The target is a probable glycine cleavage system H protein from a Thermoprotei archaeon. The site spans strands, loops and a helical stretch, mixing valines and aromatics with charged side chains.

Target sequence: MSDVLFYKEYKVLKGILYTRTHEWIKVEDKKGIVGITDYAQKKLRDIVYVEEPEIGKRVKRGEVLTVVESVKAVGEIYAPVSGTIVGWNERLSEDPSIVSTDPYGEGWIVALEIENREELKELLNAEEYIKVLEEEESSH

Starting minibinder, 66 residues: SILEFLKKLPDDEAKEFQEPMIELVKALKEAKRLGKMPSKDEPVVVFTTKNGRYAMTYDRIIKLNQ

A model of the two together, with the target as the first chain:
């Protein structure tokens, strides 16, 4: 059961894993659903486009999965773990604003088949991710 | 470019461009699928904000005289 934490206005979901670059991954067995955090979507603001990723492409952790564009910014979405892109949220081609209205649910972006489960141990839980937010918000 | 133009606007003004930009992206994707991409200066989306009337081409925003 996931509970919610807040750091300022930024929502952070418990029970999923985070990167320092503001991606989240929800893991079920060998599959992972990836999206961007509430913090990331708020920093991007008015999202207008999510690029369809290359389905079938193998990526290493830290490689670009796809791109999100807003009216003022472009954000690259990095792979939290190595794996193969097996799907994406096609609803985003019609309504990319779902990433903003439900970033941890219906706003998911990419589905991965996870290659190396050991890499999950290097990801952050919600409490550790909040420390990342604190550090970013304390720098000018 | 479109992003460079929008970065200079206050956030509340830039927000009015979200829906037109979504429509632009959809239109360009369909144009590419059909092999009928617009020419460089061809307006693709025309819309109005509280600050005026605009057109978007595939790579820039033009404020229209009204």
């Amino acid at each position: 059961m996931s509970d919610v934490l807040f750091y300022k206005e930024y929502k952070v979901l418990k029970g999923i894993l985070y990167t320092r670059t503001h991606e989240w991954i929800k893991v079920e067995d060998k599959k992972g659903i990836v999206g961007i955090t509430d913090y990331a979507q708020k920093k991007l603001r008015d999202i207008v486009y999510v690029e369809e990723p290359e389905i079938g492409k193998r990526v290493k952790r830290g490689e670009v999965l796809t791109v999100v564009e807003s009216v003022k910014a472009v954000g690259e979405i990095y792979a939290p773990v190595s794996g193969t892109i097996v799907g994406w949220n096609e609803r985003l081609s019609e309504d990319p604003s779902i990433v903003s209205t439900d970033p941890y649910g219906e706003g998911w972006i990419v589905a991965l088949e996870i290659e190396n489960r050991e890499e999950l141990k290097e990801l952050l839980n919600a409490e550790e991710y909040i420390k990342v937010l604190e550090e970013e918000e304390s720098s000018h | 470019s479109i992003l460079e133009f929008l970065k200079k606007l206050p956030d509340d003004e830039a927000k009015e461009f979200q829906e037109p930009m979504i429509e632009l992206v959809k239109a360009l994707k369909e144009a590419k699928r059909l092999g009928k991409m617009p020419s460089k200066d061809e307006p693709v989306v025309v819309f109005t904000t509280k600050n005026g009337r605009y057109a978007m081409t595939y790579d820039r925003i033009i404020k229209l005289n009204q």

All structures and outcomes here are computed, and none comes from an assay.

At the start, the binder's first helix rests Leu3 and Lys7 against target Lys72, and Leu6 against target Val71. Its second helix lays Met21, Ile22 and Val25 across the patch around target Val48 and Tyr49, with salt bridges on either side. Each round mutates the baseline, meaning the best design so far, and mutated residues always belong to the binder.

Round 1 changes Gln18 to Lys, Val25 to Tyr and Ile62 to Val, and the computed effect on binding is strongly positive. On the second helix, Tyr25 keeps the contact with target Tyr49, reaches target Val48 and hydrogen-bonds to target Glu69. Lys18 gives up a hydrogen bond to the backbone of target Ile47 but puts a positive charge by target Asp46. Elsewhere, binder Lys29 picks up target Ser93, and binder Asp11 loses some contact with target Arg45. Position 62, in a strand, is off the interface. The tyrosine looks like the main gain, though no mutation is isolated. All three carry forward.

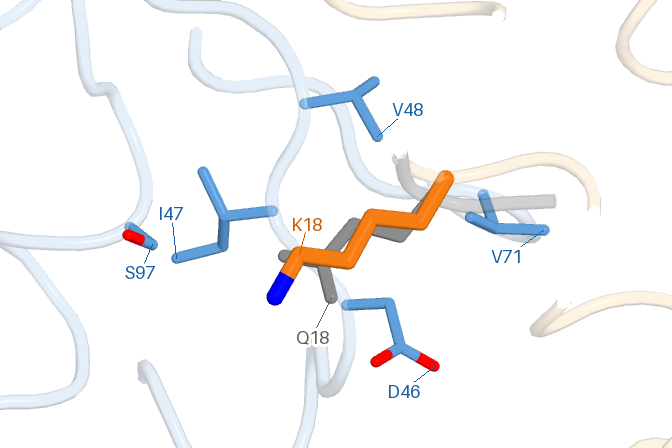
Gln18 to Lys near target Asp46, Ile47 and Val48, with the old side chain gray, the new one orange and target residues blue. Dashes in these pictures mark polar contacts in a single prediction; some don't hold up in repeat predictions, and the text doesn't count them.

Round 2 introduces Ile22 to Arg, which is predicted to lower binding sharply. The isoleucine sits against target Val48 and Pro96, and the variant has no reliable placement. A long, charged side chain probably suits that nonpolar spot poorly.

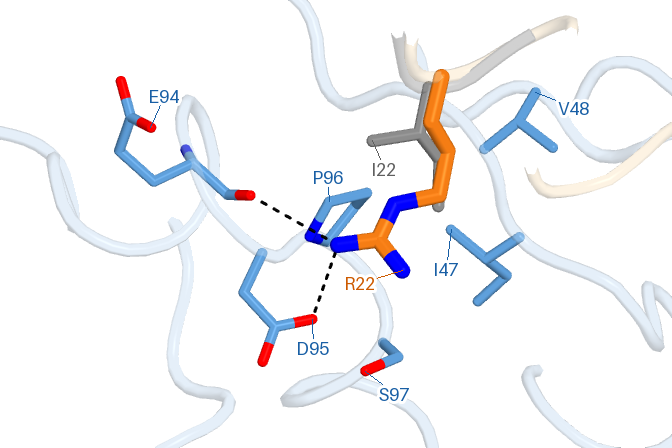
Ile22 to Arg, with target Val48, Glu94 and Pro96.

With Leu34 to Arg in round 3, the modelled complex seems about as tightly bound as before. Neither residue at this second-helix position holds a contact with the target, and the baseline stays.

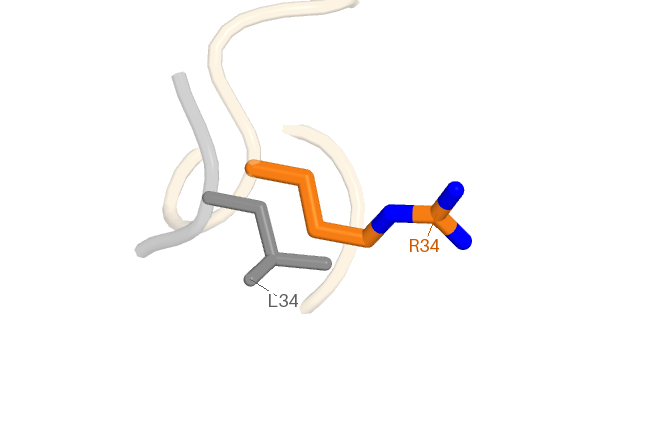
Leu34 to Arg, with no target residue close enough to draw.

Round 4 applies Lys26 to Arg and Lys29 to Tyr, a pair predicted to be neutral for binding. Arg26 preserves the salt bridge to target Glu94 and the hydrogen bond to its backbone. Tyr29 still touches target Ser93 but trades the hydrogen bond there for contact with target Trp88, perhaps an even exchange. Neither is kept.

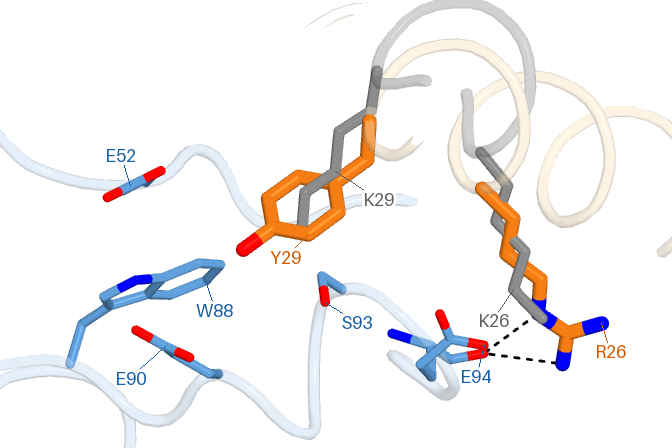
Lys26 to Arg and Lys29 to Tyr, with target Trp88, Ser93 and Glu94.

Round 5 combines Leu6 to Phe, Tyr25 to Phe and Lys26 to Leu, and computes as strongly negative against the baseline. No dependable pose emerges. Phe25 lacks the hydroxyl that bonds to target Glu69, Leu26 cannot form a salt bridge with target Glu94, and Phe6 adds bulk by target Val71. Any of these could contribute.

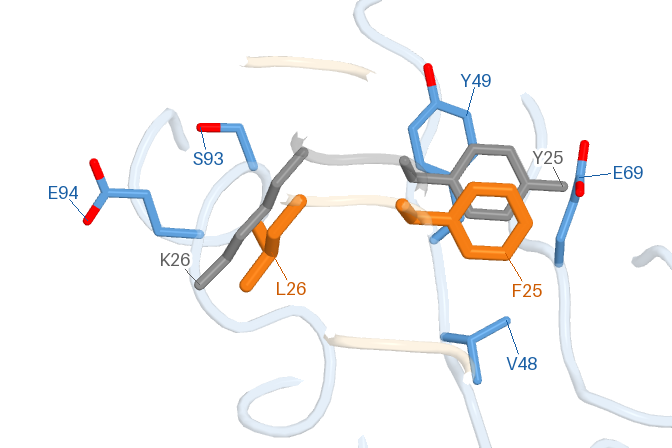
Tyr25 to Phe and Lys26 to Leu, with target Tyr49, Glu69 and Glu94.

Introducing Asp11 to Glu and Lys29 to Glu in round 6 is expected to weaken binding. Glu11 keeps the salt bridges to target Arg45 and Lys72, but its extra length brings negative charge close to target Asp46. Glu29 leaves target Ser93 to hydrogen-bond with target Tyr49. Repulsion, the lost serine contact or both may be responsible.

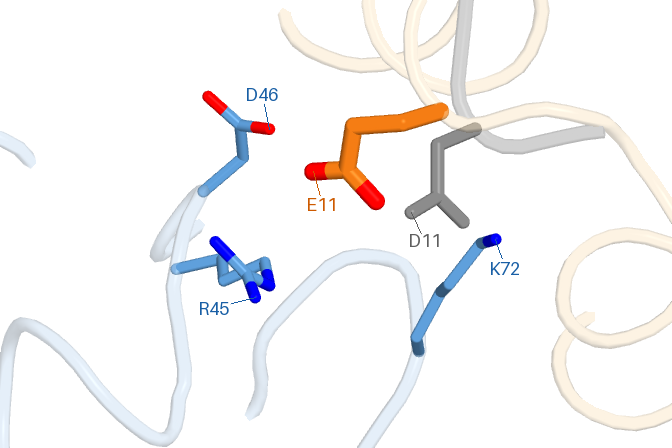
Asp11 to Glu, with target Arg45, Asp46 and Lys72.

With Ala14 to Arg in round 7, the modelled complex seems much more loosely bound. The alanine, early in the second helix, lies against target Lys72, and the variant finds no convincing pose. Arginine plausibly brings both crowding and like charge to that lysine.

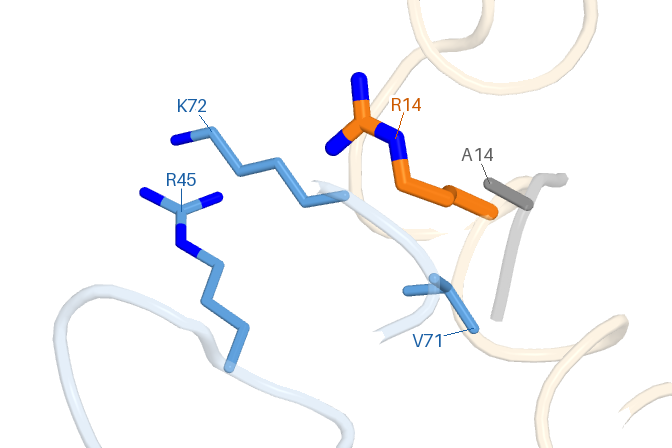
Ala14 to Arg, with target Arg45, Val71 and Lys72.

Round 8 applies Lys29 to Arg and Arg60 to Lys, and is predicted to benefit binding. Arg29 stays against target Ser93, but its hydrogen bond now goes to the backbone of target Val50, a job suited to arginine's reach and multiple donors. Binder Lys26 loses its hydrogen bond to the backbone of target Glu94. Loop position 60 makes no lasting target contact, so Arg29 is the likelier cause, although it is not tested alone. Both join the baseline.

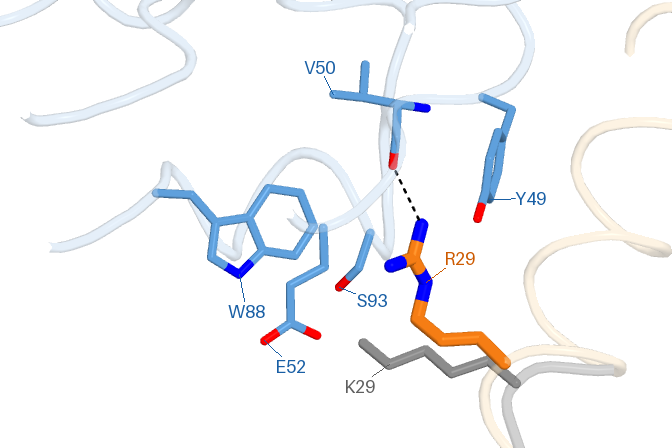
Lys29 to Arg, with target Tyr49, Val50 and Ser93.

Round 9 tries Leu6 to Trp and Arg29 to Pro, with a strongly negative computed result. The variant cannot be placed with confidence. Tryptophan may be too large beside target Val71, while proline removes the side chain that reaches target Val50 and tends to disrupt a helix.

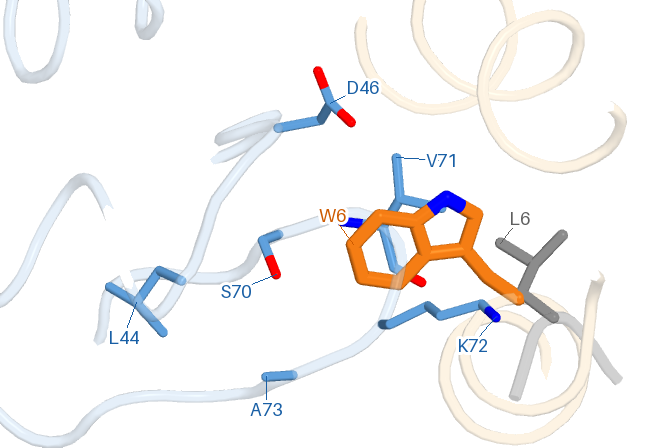
Leu6 to Trp laid onto the earlier design's pose, with target Ser70, Val71 and Lys72.

Round 10 introduces Lys8 to Ser, Ala14 to Leu and Glu23 to Asn, which are predicted to reduce binding greatly. The pose is uncertain. In the baseline, positions 8 and 23 have no stable target partner, and Ala14 only grazes target Val71 and Lys72. Limited room at 14 would fit both this result and round 7, though losing helix-friendly residues could also matter.

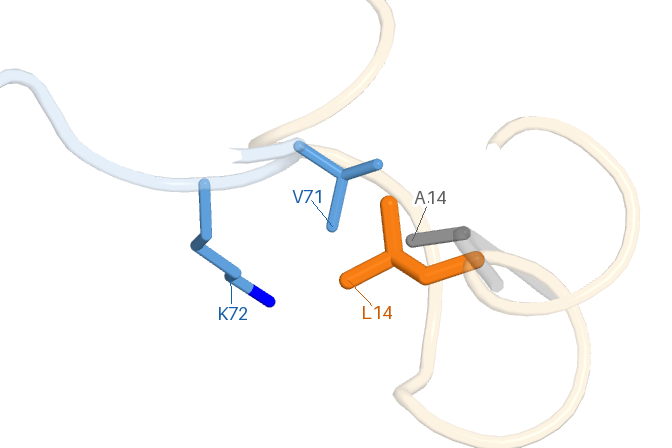
Ala14 to Leu, with target Val71 and Lys72.

With Ile2 to Arg in round 11, the modelled complex seems more tightly bound. This first-helix position has no steady hold on the target before or after, so the contacts do not explain the gain. Arg2 carries forward.

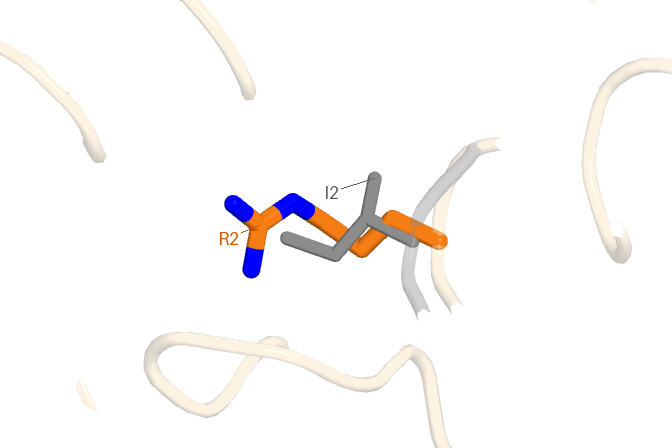
Ile2 to Arg, with no target residue in drawing range.

Round 12 applies Lys18 to Phe, Tyr25 to Ile and Arg29 to Met, a set predicted to be highly detrimental. In the baseline, Lys18 forms a salt bridge with target Asp46, and the other two hydrogen-bond to target Glu69 and Val50. The variant has no trustworthy pose. None of its new side chains can make those polar links, which may account for the loss.

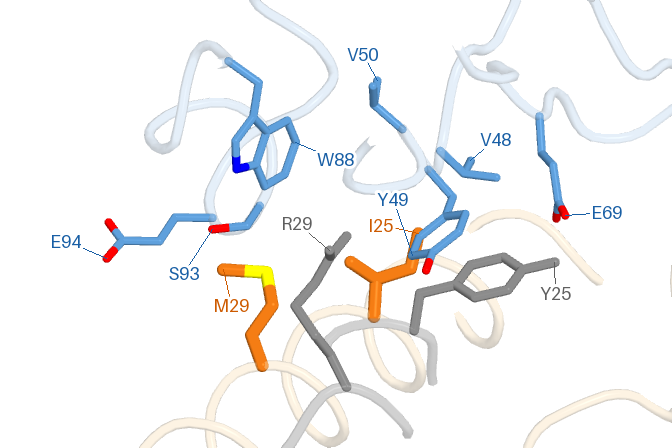
Tyr25 to Ile and Arg29 to Met, with target Tyr49, Val50, Glu69 and Ser93.

Round 13 changes Met21 to Phe, and computed binding falls far below the baseline. Both residues touch target Val48 and Val71, and binder Arg29 even adds interactions with target Tyr49 and Ser93. The contacts do not explain the drop, though flexible methionine may fit between the valines better than a rigid ring.

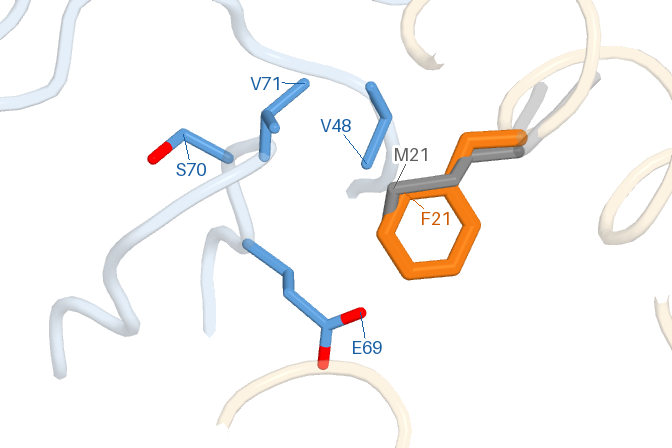
Met21 to Phe, with target Val48 and Val71.

Introducing Asn51 to Lys in round 14 is expected to leave binding essentially intact. This loop position engages the target with neither side chain, and the mutation is not kept.

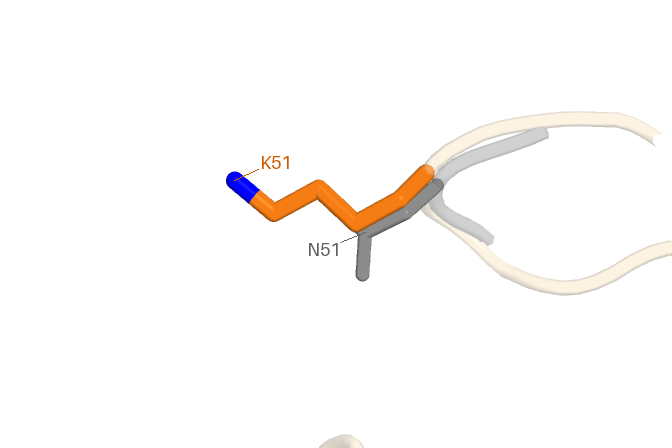
Asn51 to Lys, with no target residue near enough to show.

With Leu6 to Asn, Tyr25 to His and Lys26 to Phe in round 15, the modelled complex seems more loosely bound. Asn6 still touches target Val71 and adds a hydrogen bond to its backbone, His25 retains the tyrosine's partners, and binder Arg29 gains a bond to the backbone of target Ser93. Phe26 touches target Glu94 but loses the salt bridge. That loss is a plausible cause, as is reduced nonpolar surface at 6 and 25. Extra hydrogen bonds alone do not guarantee a better prediction.

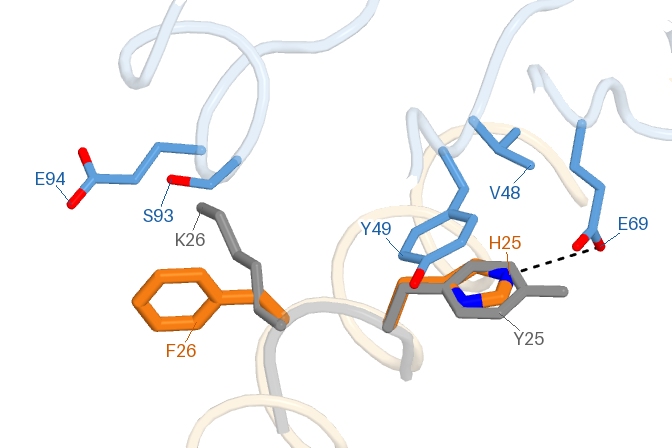
Tyr25 to His and Lys26 to Phe, with target Tyr49, Glu69 and Glu94.

Round 16 applies Leu9 to Asp, which is predicted to be very harmful to binding. Either residue, in the loop between the first two helices, hydrogen-bonds to target Lys72 through its own backbone, so the contacts offer no explanation. Leucine may help hold the binder's shape.

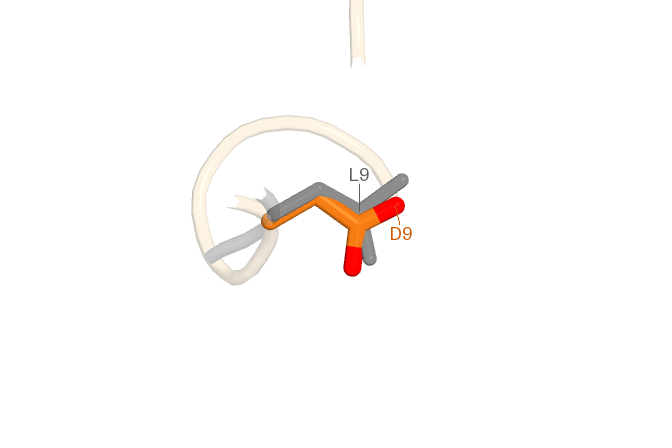
Leu9 to Asp, with no target residue drawn.

Round 17 pairs Ser1 to Asp with Tyr58 to Arg, and computed binding is roughly flat. Both are loop positions without lasting target contacts before or after, and the baseline is unchanged.

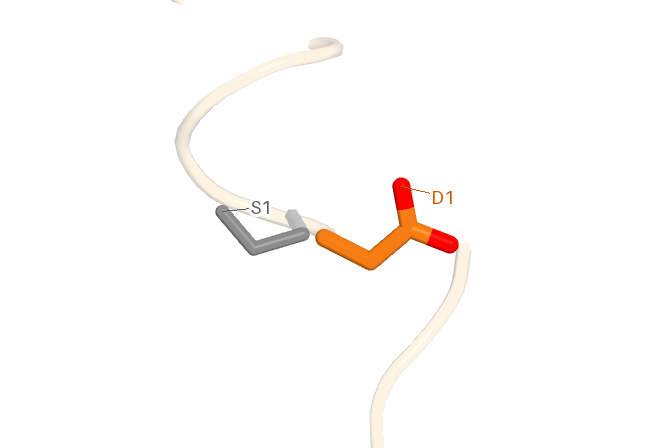
Ser1 to Asp, with no target residue close enough to appear.

Round 18 introduces Ser1 to Asp alone, which is also predicted to leave binding about the same. It again finds no target partner and is not kept. Together with round 17, this suggests that Tyr58 to Arg matters little too.

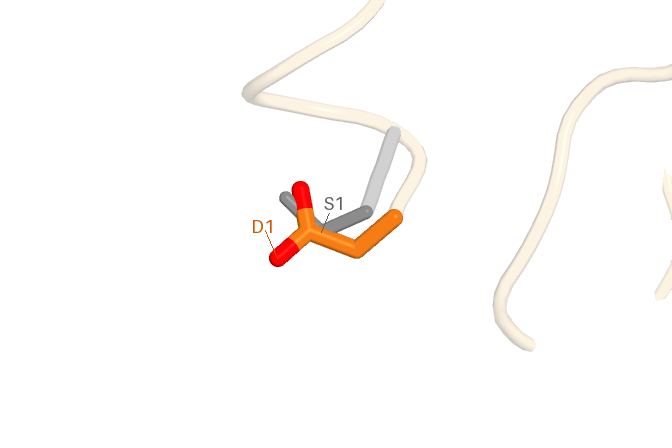
Ser1 to Asp as a single mutation, with no target residue in range.

The best design is the one from round 11, predicted to bind far better than the start. It carries Ile2 to Arg, Gln18 to Lys, Val25 to Tyr, Lys29 to Arg, Arg60 to Lys and Ile62 to Val.

Final sequence: SRLEFLKKLPDDEAKEFKEPMIELYKALREAKRLGKMPSKDEPVVVFTTKNGRYAMTYDKIVKLNQ

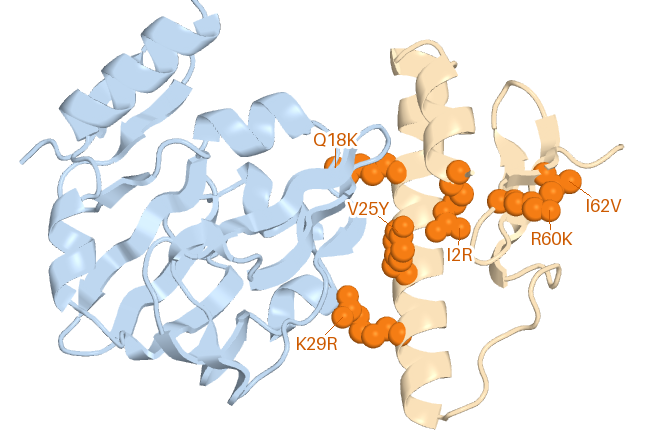
The final complex, with the target pale blue, the binder pale orange and side chains that differ from the start as orange spheres.

For this target, the predictions favor a nonpolar center, with binder Leu6, Met21 and Ile22 covering target Val71, Val48 and Pro96. Beside it, they favor a ring at 25 that can also hydrogen-bond to target Glu69, as tyrosine does. The rim works best with complementary polar groups: binder Asp11 for target Arg45 and Lys72, binder Lys18 for target Asp46, lysine or arginine at 26 for target Glu94, and binder Arg29 for the backbone of target Val50. Binder Leu9 and Arg2 are also preferred, for reasons the contacts do not reveal.

The predictions disfavor arginine at 14 or 22, phenylalanine at 21 and aspartate at 9. With less certainty, since those mutations come in groups, they also argue against large aromatics at 6, added bulk in general at 14, and replacing the rim's charged side chains with nonpolar ones.